# Changing a nanobody, one residue at a time, against a bacterial globin

Our target is a bacterial globin domain-containing protein: MSPDTTTHVQTSWEKIKPISEQAAQLFYGRLFEVYPEVRPMFKGDMKAQGRMLMAILSNAVDSLNKLEAIVQPVKNMGARHAGYGVNPGDYDKVAAALLWTLGQGLGDDFTPEVKAAWVEVYTLLADTMQAGAAEQAV

Our starting binder is this nanobody: QWQLVESGGGLVQAGGSLRLSCTASGFDFIFFVMGWYRQTAGNEREWVAFITSRGSADYADSVKGRFTISRDNAKNTVYLQMNSLKPEDTAVYYCAAQDGIGSPPSWGQGTPVTVSS

The site we are looking at is mostly helical. It includes target residues K17, M41 and F42, and much of the stretches from Q49 to S63 and from P73 to Y84. Numbering runs sequentially along each chain, without an antibody scheme. All the structures and binding effects here are computed, and none is measured.

We compare each mutant with the parent sequence, meaning the best design so far.

## F50I

We begin in the binder's CDR2 with F50I, which is predicted to bind about as tightly as the parent sequence. An aromatic ring gives way to a smaller, branched hydrocarbon. Neither design can be placed reliably on the target, so we have no contacts to compare. F50 stays.

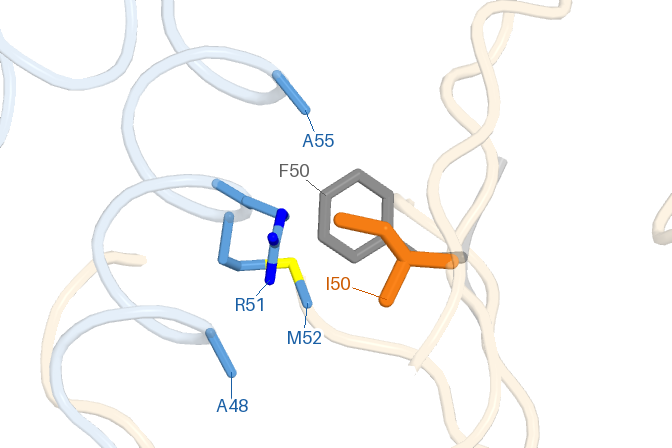
F50I is shown with the old side chain in gray, the new one in orange, and target residues A48, R51, M52 and A55 in blue. In every panel, a dashed line is a polar contact in that particular model; the discussion ignores those that don't recur across predictions.

## I30R

With I30R in CDR1, the nanobody is predicted to bind more weakly. The change trades a hydrophobic side chain for a long, positive one, but with the binding geometry uncertain, we cannot say why it hurts.

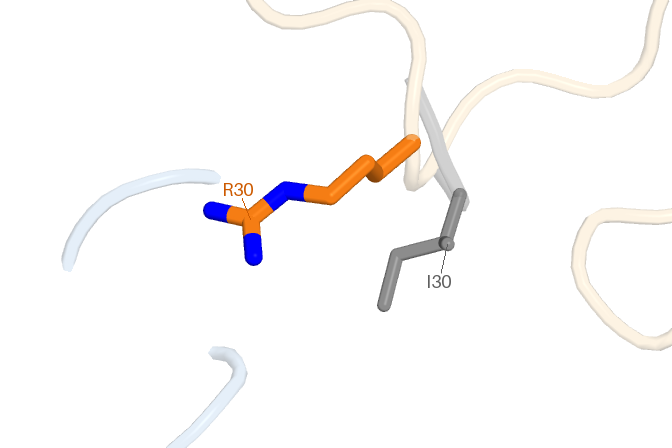
I30R is shown alone, with no target residue near enough to draw.

## Q98F

Now to CDR3, where the Q98F mutant is predicted to bind more weakly. Phenylalanine adds bulk and gives up the amide's ability to hydrogen bond. Without a dependable model of the complex, we cannot tell which matters.

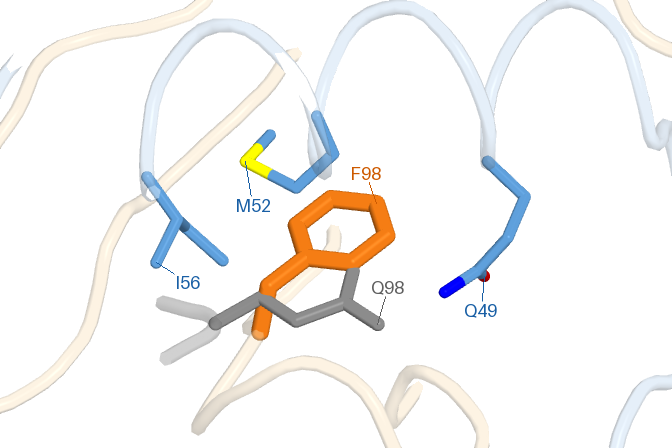
Q98F appears beside target residues Q49, M52 and I56.

## Q98D

What about Q98D? It too is predicted to bind more weakly, again with no trustworthy contacts to explain it. Both a large nonpolar group and a short acid fall behind glutamine, so we keep Q98.

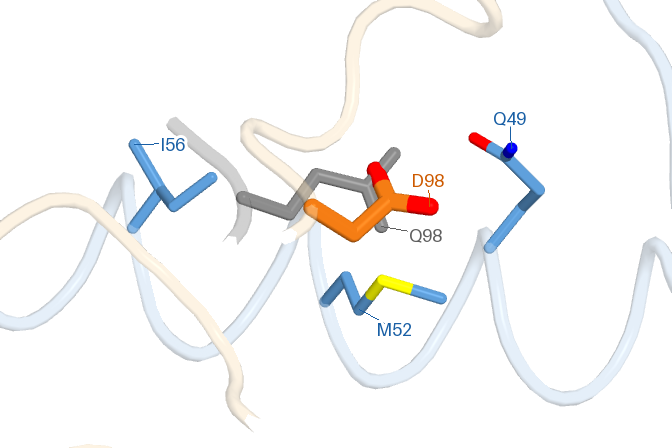
Q98D appears beside target residues Q49, M52 and I56.

## D28N

Back in CDR1, D28N weakens predicted binding. Asparagine has nearly the shape of aspartate but is neutral, which suggests that the negative charge is useful. That inference rests on chemistry alone, because the nanobody's placement remains unsettled.

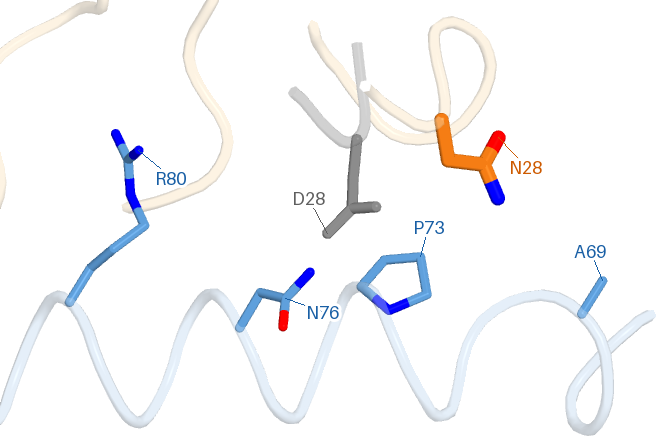
Here is D28N with target residues A69, P73, N76 and R80.

## I101E

The CDR3 change I101E gives a mutant predicted to bind more weakly. Burying a charge in place of a hydrocarbon is generally costly, though we have no reliable structure to say whether that happens here. Our parent sequence is still the starting design.

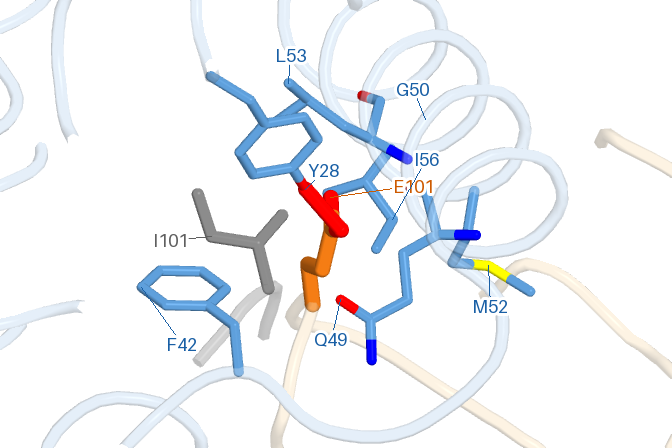
I101E is drawn with target residues including F42, Q49, M52 and L53.

## S56D

Next comes S56D in CDR2, and this mutant is predicted to bind more tightly. With serine, the complex was too uncertain to read. Now we can see binder D56 forming a salt bridge with target K17. It also lies near the like charge of target D62, but the attraction appears to outweigh that repulsion. We carry S56D forward.

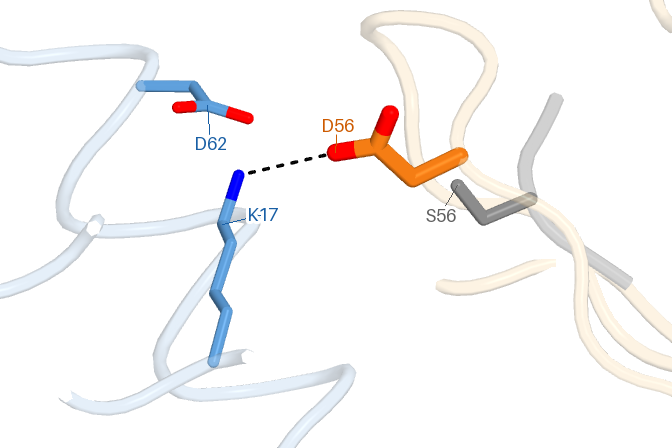
This view shows S56D with target residues K17 and D62.

## F31L

Add F31L in CDR1, and the nanobody is predicted to bind much more tightly. Both residues make a backbone hydrogen bond to target N59. Phenylalanine rests against target I70 and P73, whereas leucine lies against P73, V74 and M77. Elsewhere, binder I101 gains contact with target M52.

A reasonable reading is that the smaller, branched side chain fits this hydrophobic stretch of helix better than a flat ring does. F31L joins S56D in the parent sequence.

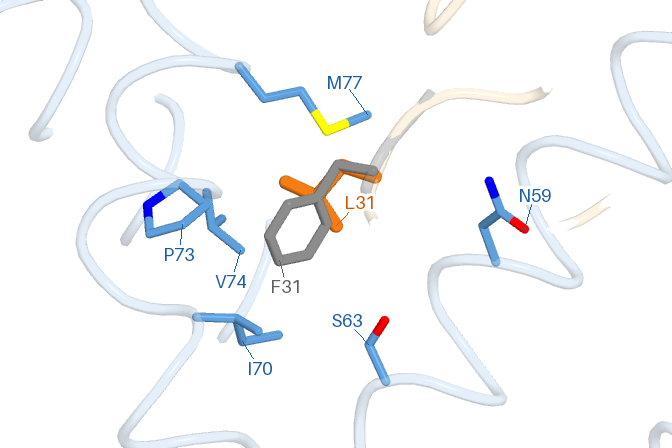
F31L is seen among target residues N59, I70, P73, V74 and M77.

## G102L

In CDR3, G102L leaves predicted binding essentially unchanged. Glycine only grazes target M41, while leucine reaches M41, F42, V86, D90 and V94. Binder W47, Q98 and I101 pick up packing too.

But look at the cost. Binder F32 loses its backbone hydrogen bond to target N59, binder F50 leaves target A55, and binder R54 loses its salt bridge with target E14. The gains and losses seem to cancel, and we keep glycine.

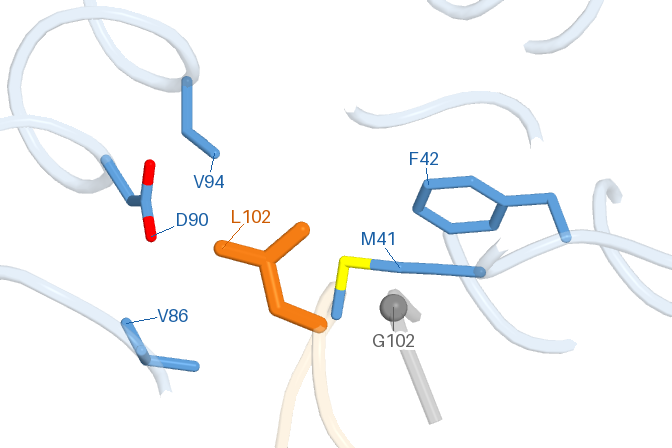
G102L is shown with target M41, F42, V86, D90 and V94, the old binder overlaid on the new pose.

## F32Y

The CDR1 mutant F32Y is predicted to bind much more weakly. Either ring lies against target R80, and tyrosine adds a hydrogen bond to it, but the backbone hydrogen bond to target N59 disappears. Perhaps accommodating the hydroxyl pulls the loop off a more valuable interaction. F32 stays.

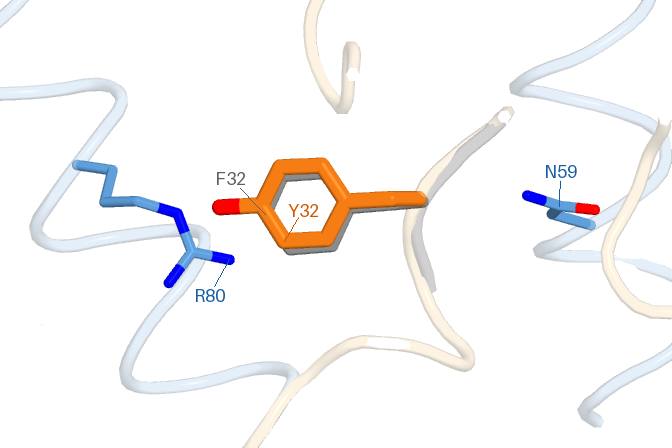
Here is F32Y with target residues N59 and R80.

## G102K

We return to CDR3 for G102K, and predicted binding is far weaker. Lysine packs against target M41, which glycine only brushes, and binder P104 gains contact with target Y84. Meanwhile, binder D99 loses its backbone hydrogen bond to target H81 and its hydrogen bond to Y84. Since leucine is tolerated here, size alone is an unlikely cause. The long, positive side chain may disturb the loop around D99.

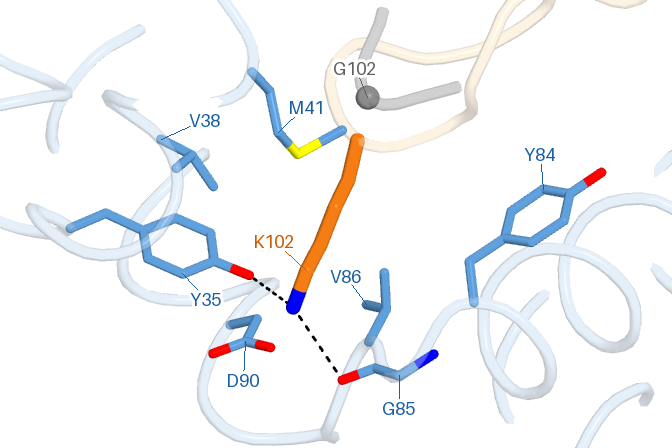
G102K is drawn with target residues including M41, Y84, V86 and D90.

## L31D

With L31D in CDR1, the binder is predicted to bind more weakly. Aspartate finds a hydrogen bond to target N76 and a salt bridge with R80, but gives up leucine's contacts with target N59, P73, V74 and M77.

The whole nanobody shifts as well: binder R54 gains a hydrogen bond to target N59, while binder F32 loses its own. The new polar contacts apparently cannot replace a well-fitted hydrophobic side chain, so we keep L31.

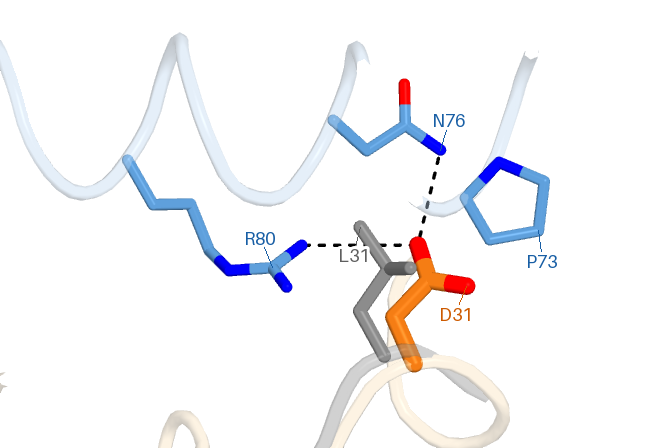
L31D is shown with target P73, N76 and R80, the old binder superimposed on the new pose.

## V33I

V33I adds a single carbon in CDR1, and the mutant is predicted to bind more weakly. Isoleucine keeps valine's contacts with target M52, A55 and I56, and also touches N59. These contacts do not explain the decline, although crowding near N59 is one possibility. Valine remains.

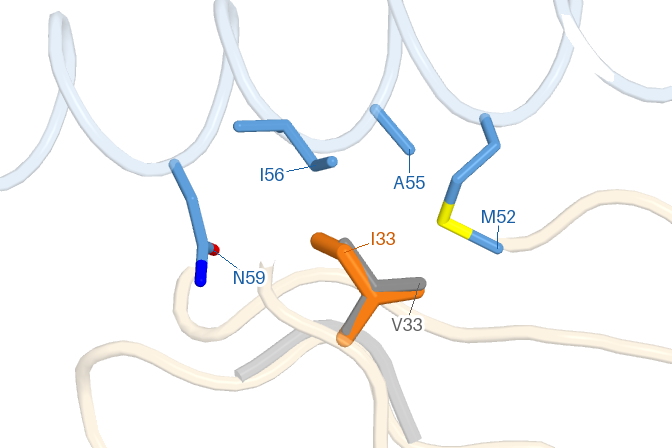
V33I appears with target residues M52, A55, I56 and N59.

## G102R

Now consider G102R in CDR3, which is predicted to bind much more weakly. Reaching far beyond glycine, arginine packs against target M41, F42 and V86, hydrogen bonds to the G85 backbone, and forms a salt bridge with D90.

Yet we see the same exchange as with lysine: binder P104 meets target Y84, and binder D99 loses its hydrogen bonds to target H81 and Y84. Leucine spares those bonds, so their loss is a plausible reason that both positive residues fare badly. G102 stays.

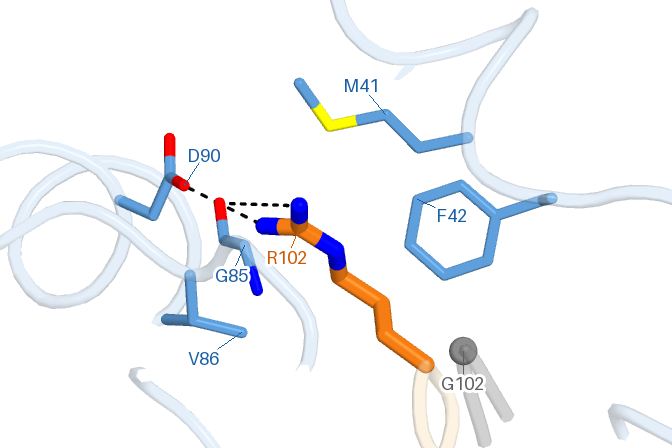
G102R is seen with target residues M41, F42, G85, V86 and D90.

## D99F

Changing that CDR3 aspartate itself, with D99F, weakens predicted binding. Aspartate has a salt bridge with target R80 alongside its bonds to H81 and Y84. Phenylalanine instead settles against target V74, L125 and M129.

The nanobody moves, with binder L31 sliding from target P73 toward L67 and I70, and binder D28 losing target P73 and R80. The added hydrophobic packing seems not to repay the lost polar interactions.

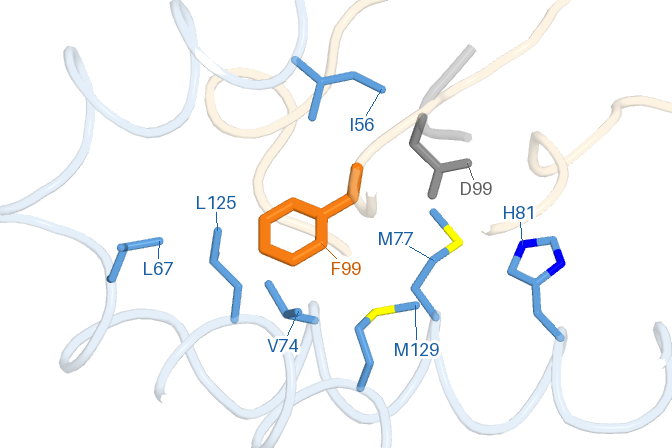
D99F is drawn with target residues including V74, H81, L125 and M129.

## R54G

In CDR2, R54G removes a side chain altogether, and the result is predicted to bind more tightly. Arginine forms salt bridges with target E14 and D62 and packs against D62, but it also sits near the positive target K17. Glycine makes only glancing contact with target N59 and D62.

The lost contacts alone would not explain a gain. Relief of repulsion near K17, the partner of binder D56, may contribute, as may glycine's backbone freedom. R54G enters the parent sequence.

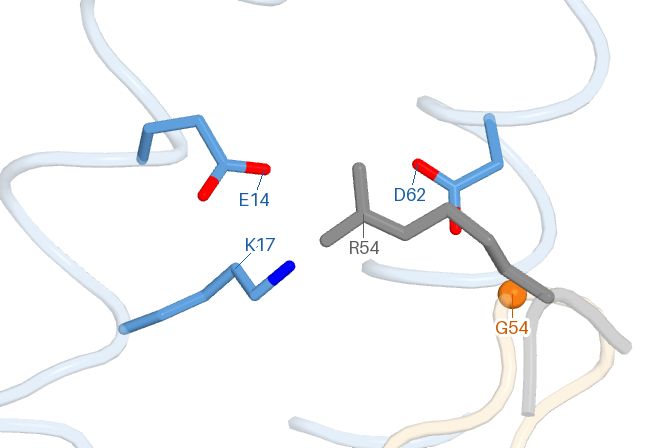
This view shows R54G with target residues E14, K17 and D62.

## D99V

On this new parent sequence, the CDR3 mutant D99V is predicted to bind much more weakly. Valine touches target V74 in place of aspartate's interactions with R80, H81 and Y84. The nanobody repositions, and despite new packing by binder L31, V33 and W47, binder D28 loses its hold on target P73, N76 and R80. Both hydrophobic replacements thus disrupt another loop, suggesting that D99 helps set the binder's orientation. We keep it.

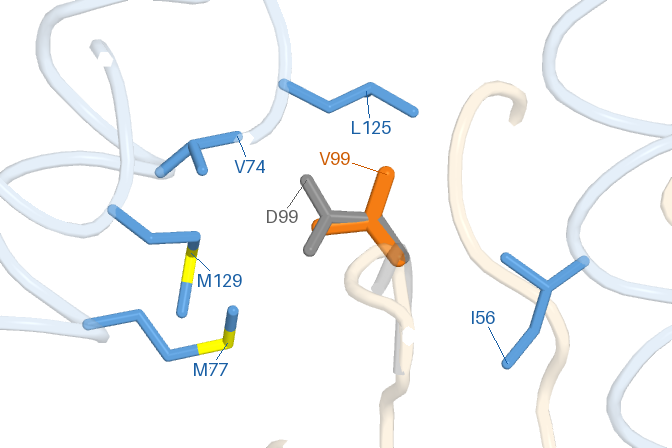
D99V is shown with target I56, V74, M77, L125 and M129, the old binder overlaid on the new pose.

## S56D, F31L and R54G together

The best design overall carries these three changes: QWQLVESGGGLVQAGGSLRLSCTASGFDFILFVMGWYRQTAGNEREWVAFITSGGDADYADSVKGRFTISRDNAKNTVYLQMNSLKPEDTAVYYCAAQDGIGSPPSWGQGTPVTVSS

It is predicted to bind much more tightly than the starting nanobody, though we can have only moderate confidence in its modelled interface.

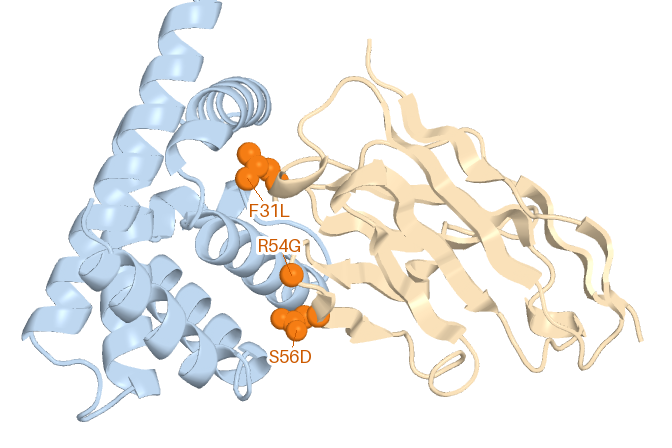
The whole final complex has the target in pale blue and the binder in pale orange, with orange spheres marking F31L, R54G and S56D.

So what does this target want from a binder? The predictions favor hydrophobic side chains of well-matched size along its helices. Binder L31 covers target P73, V74 and M77, and binder V33 meets target M52, A55 and I56. Binder I101 lies against target F42, Q49, M52 and L53, while binder W47, F50 and Q98 fill out the patch around target R51 and M52.

Around that packing, they favor specific polar partners. Aspartates at binder positions 28 and 99 pair with target R80, and D99 also bonds to target H81 and Y84. Another aspartate at binder position 56 pairs with target K17, with glycine preferred to arginine at nearby binder position 54. Target N59 takes backbone hydrogen bonds from binder L31, F32 and S53.

On the binder, the predictions argue against a positive charge at 102, a hydrophobic residue at 99, aspartate or phenylalanine at 31, and even the small enlargements F32Y and V33I. Several of these changes make attractive new contacts while breaking existing ones, so the designs favored here are those that improve the fit while preserving the bonds to target N59, R80, H81 and Y84.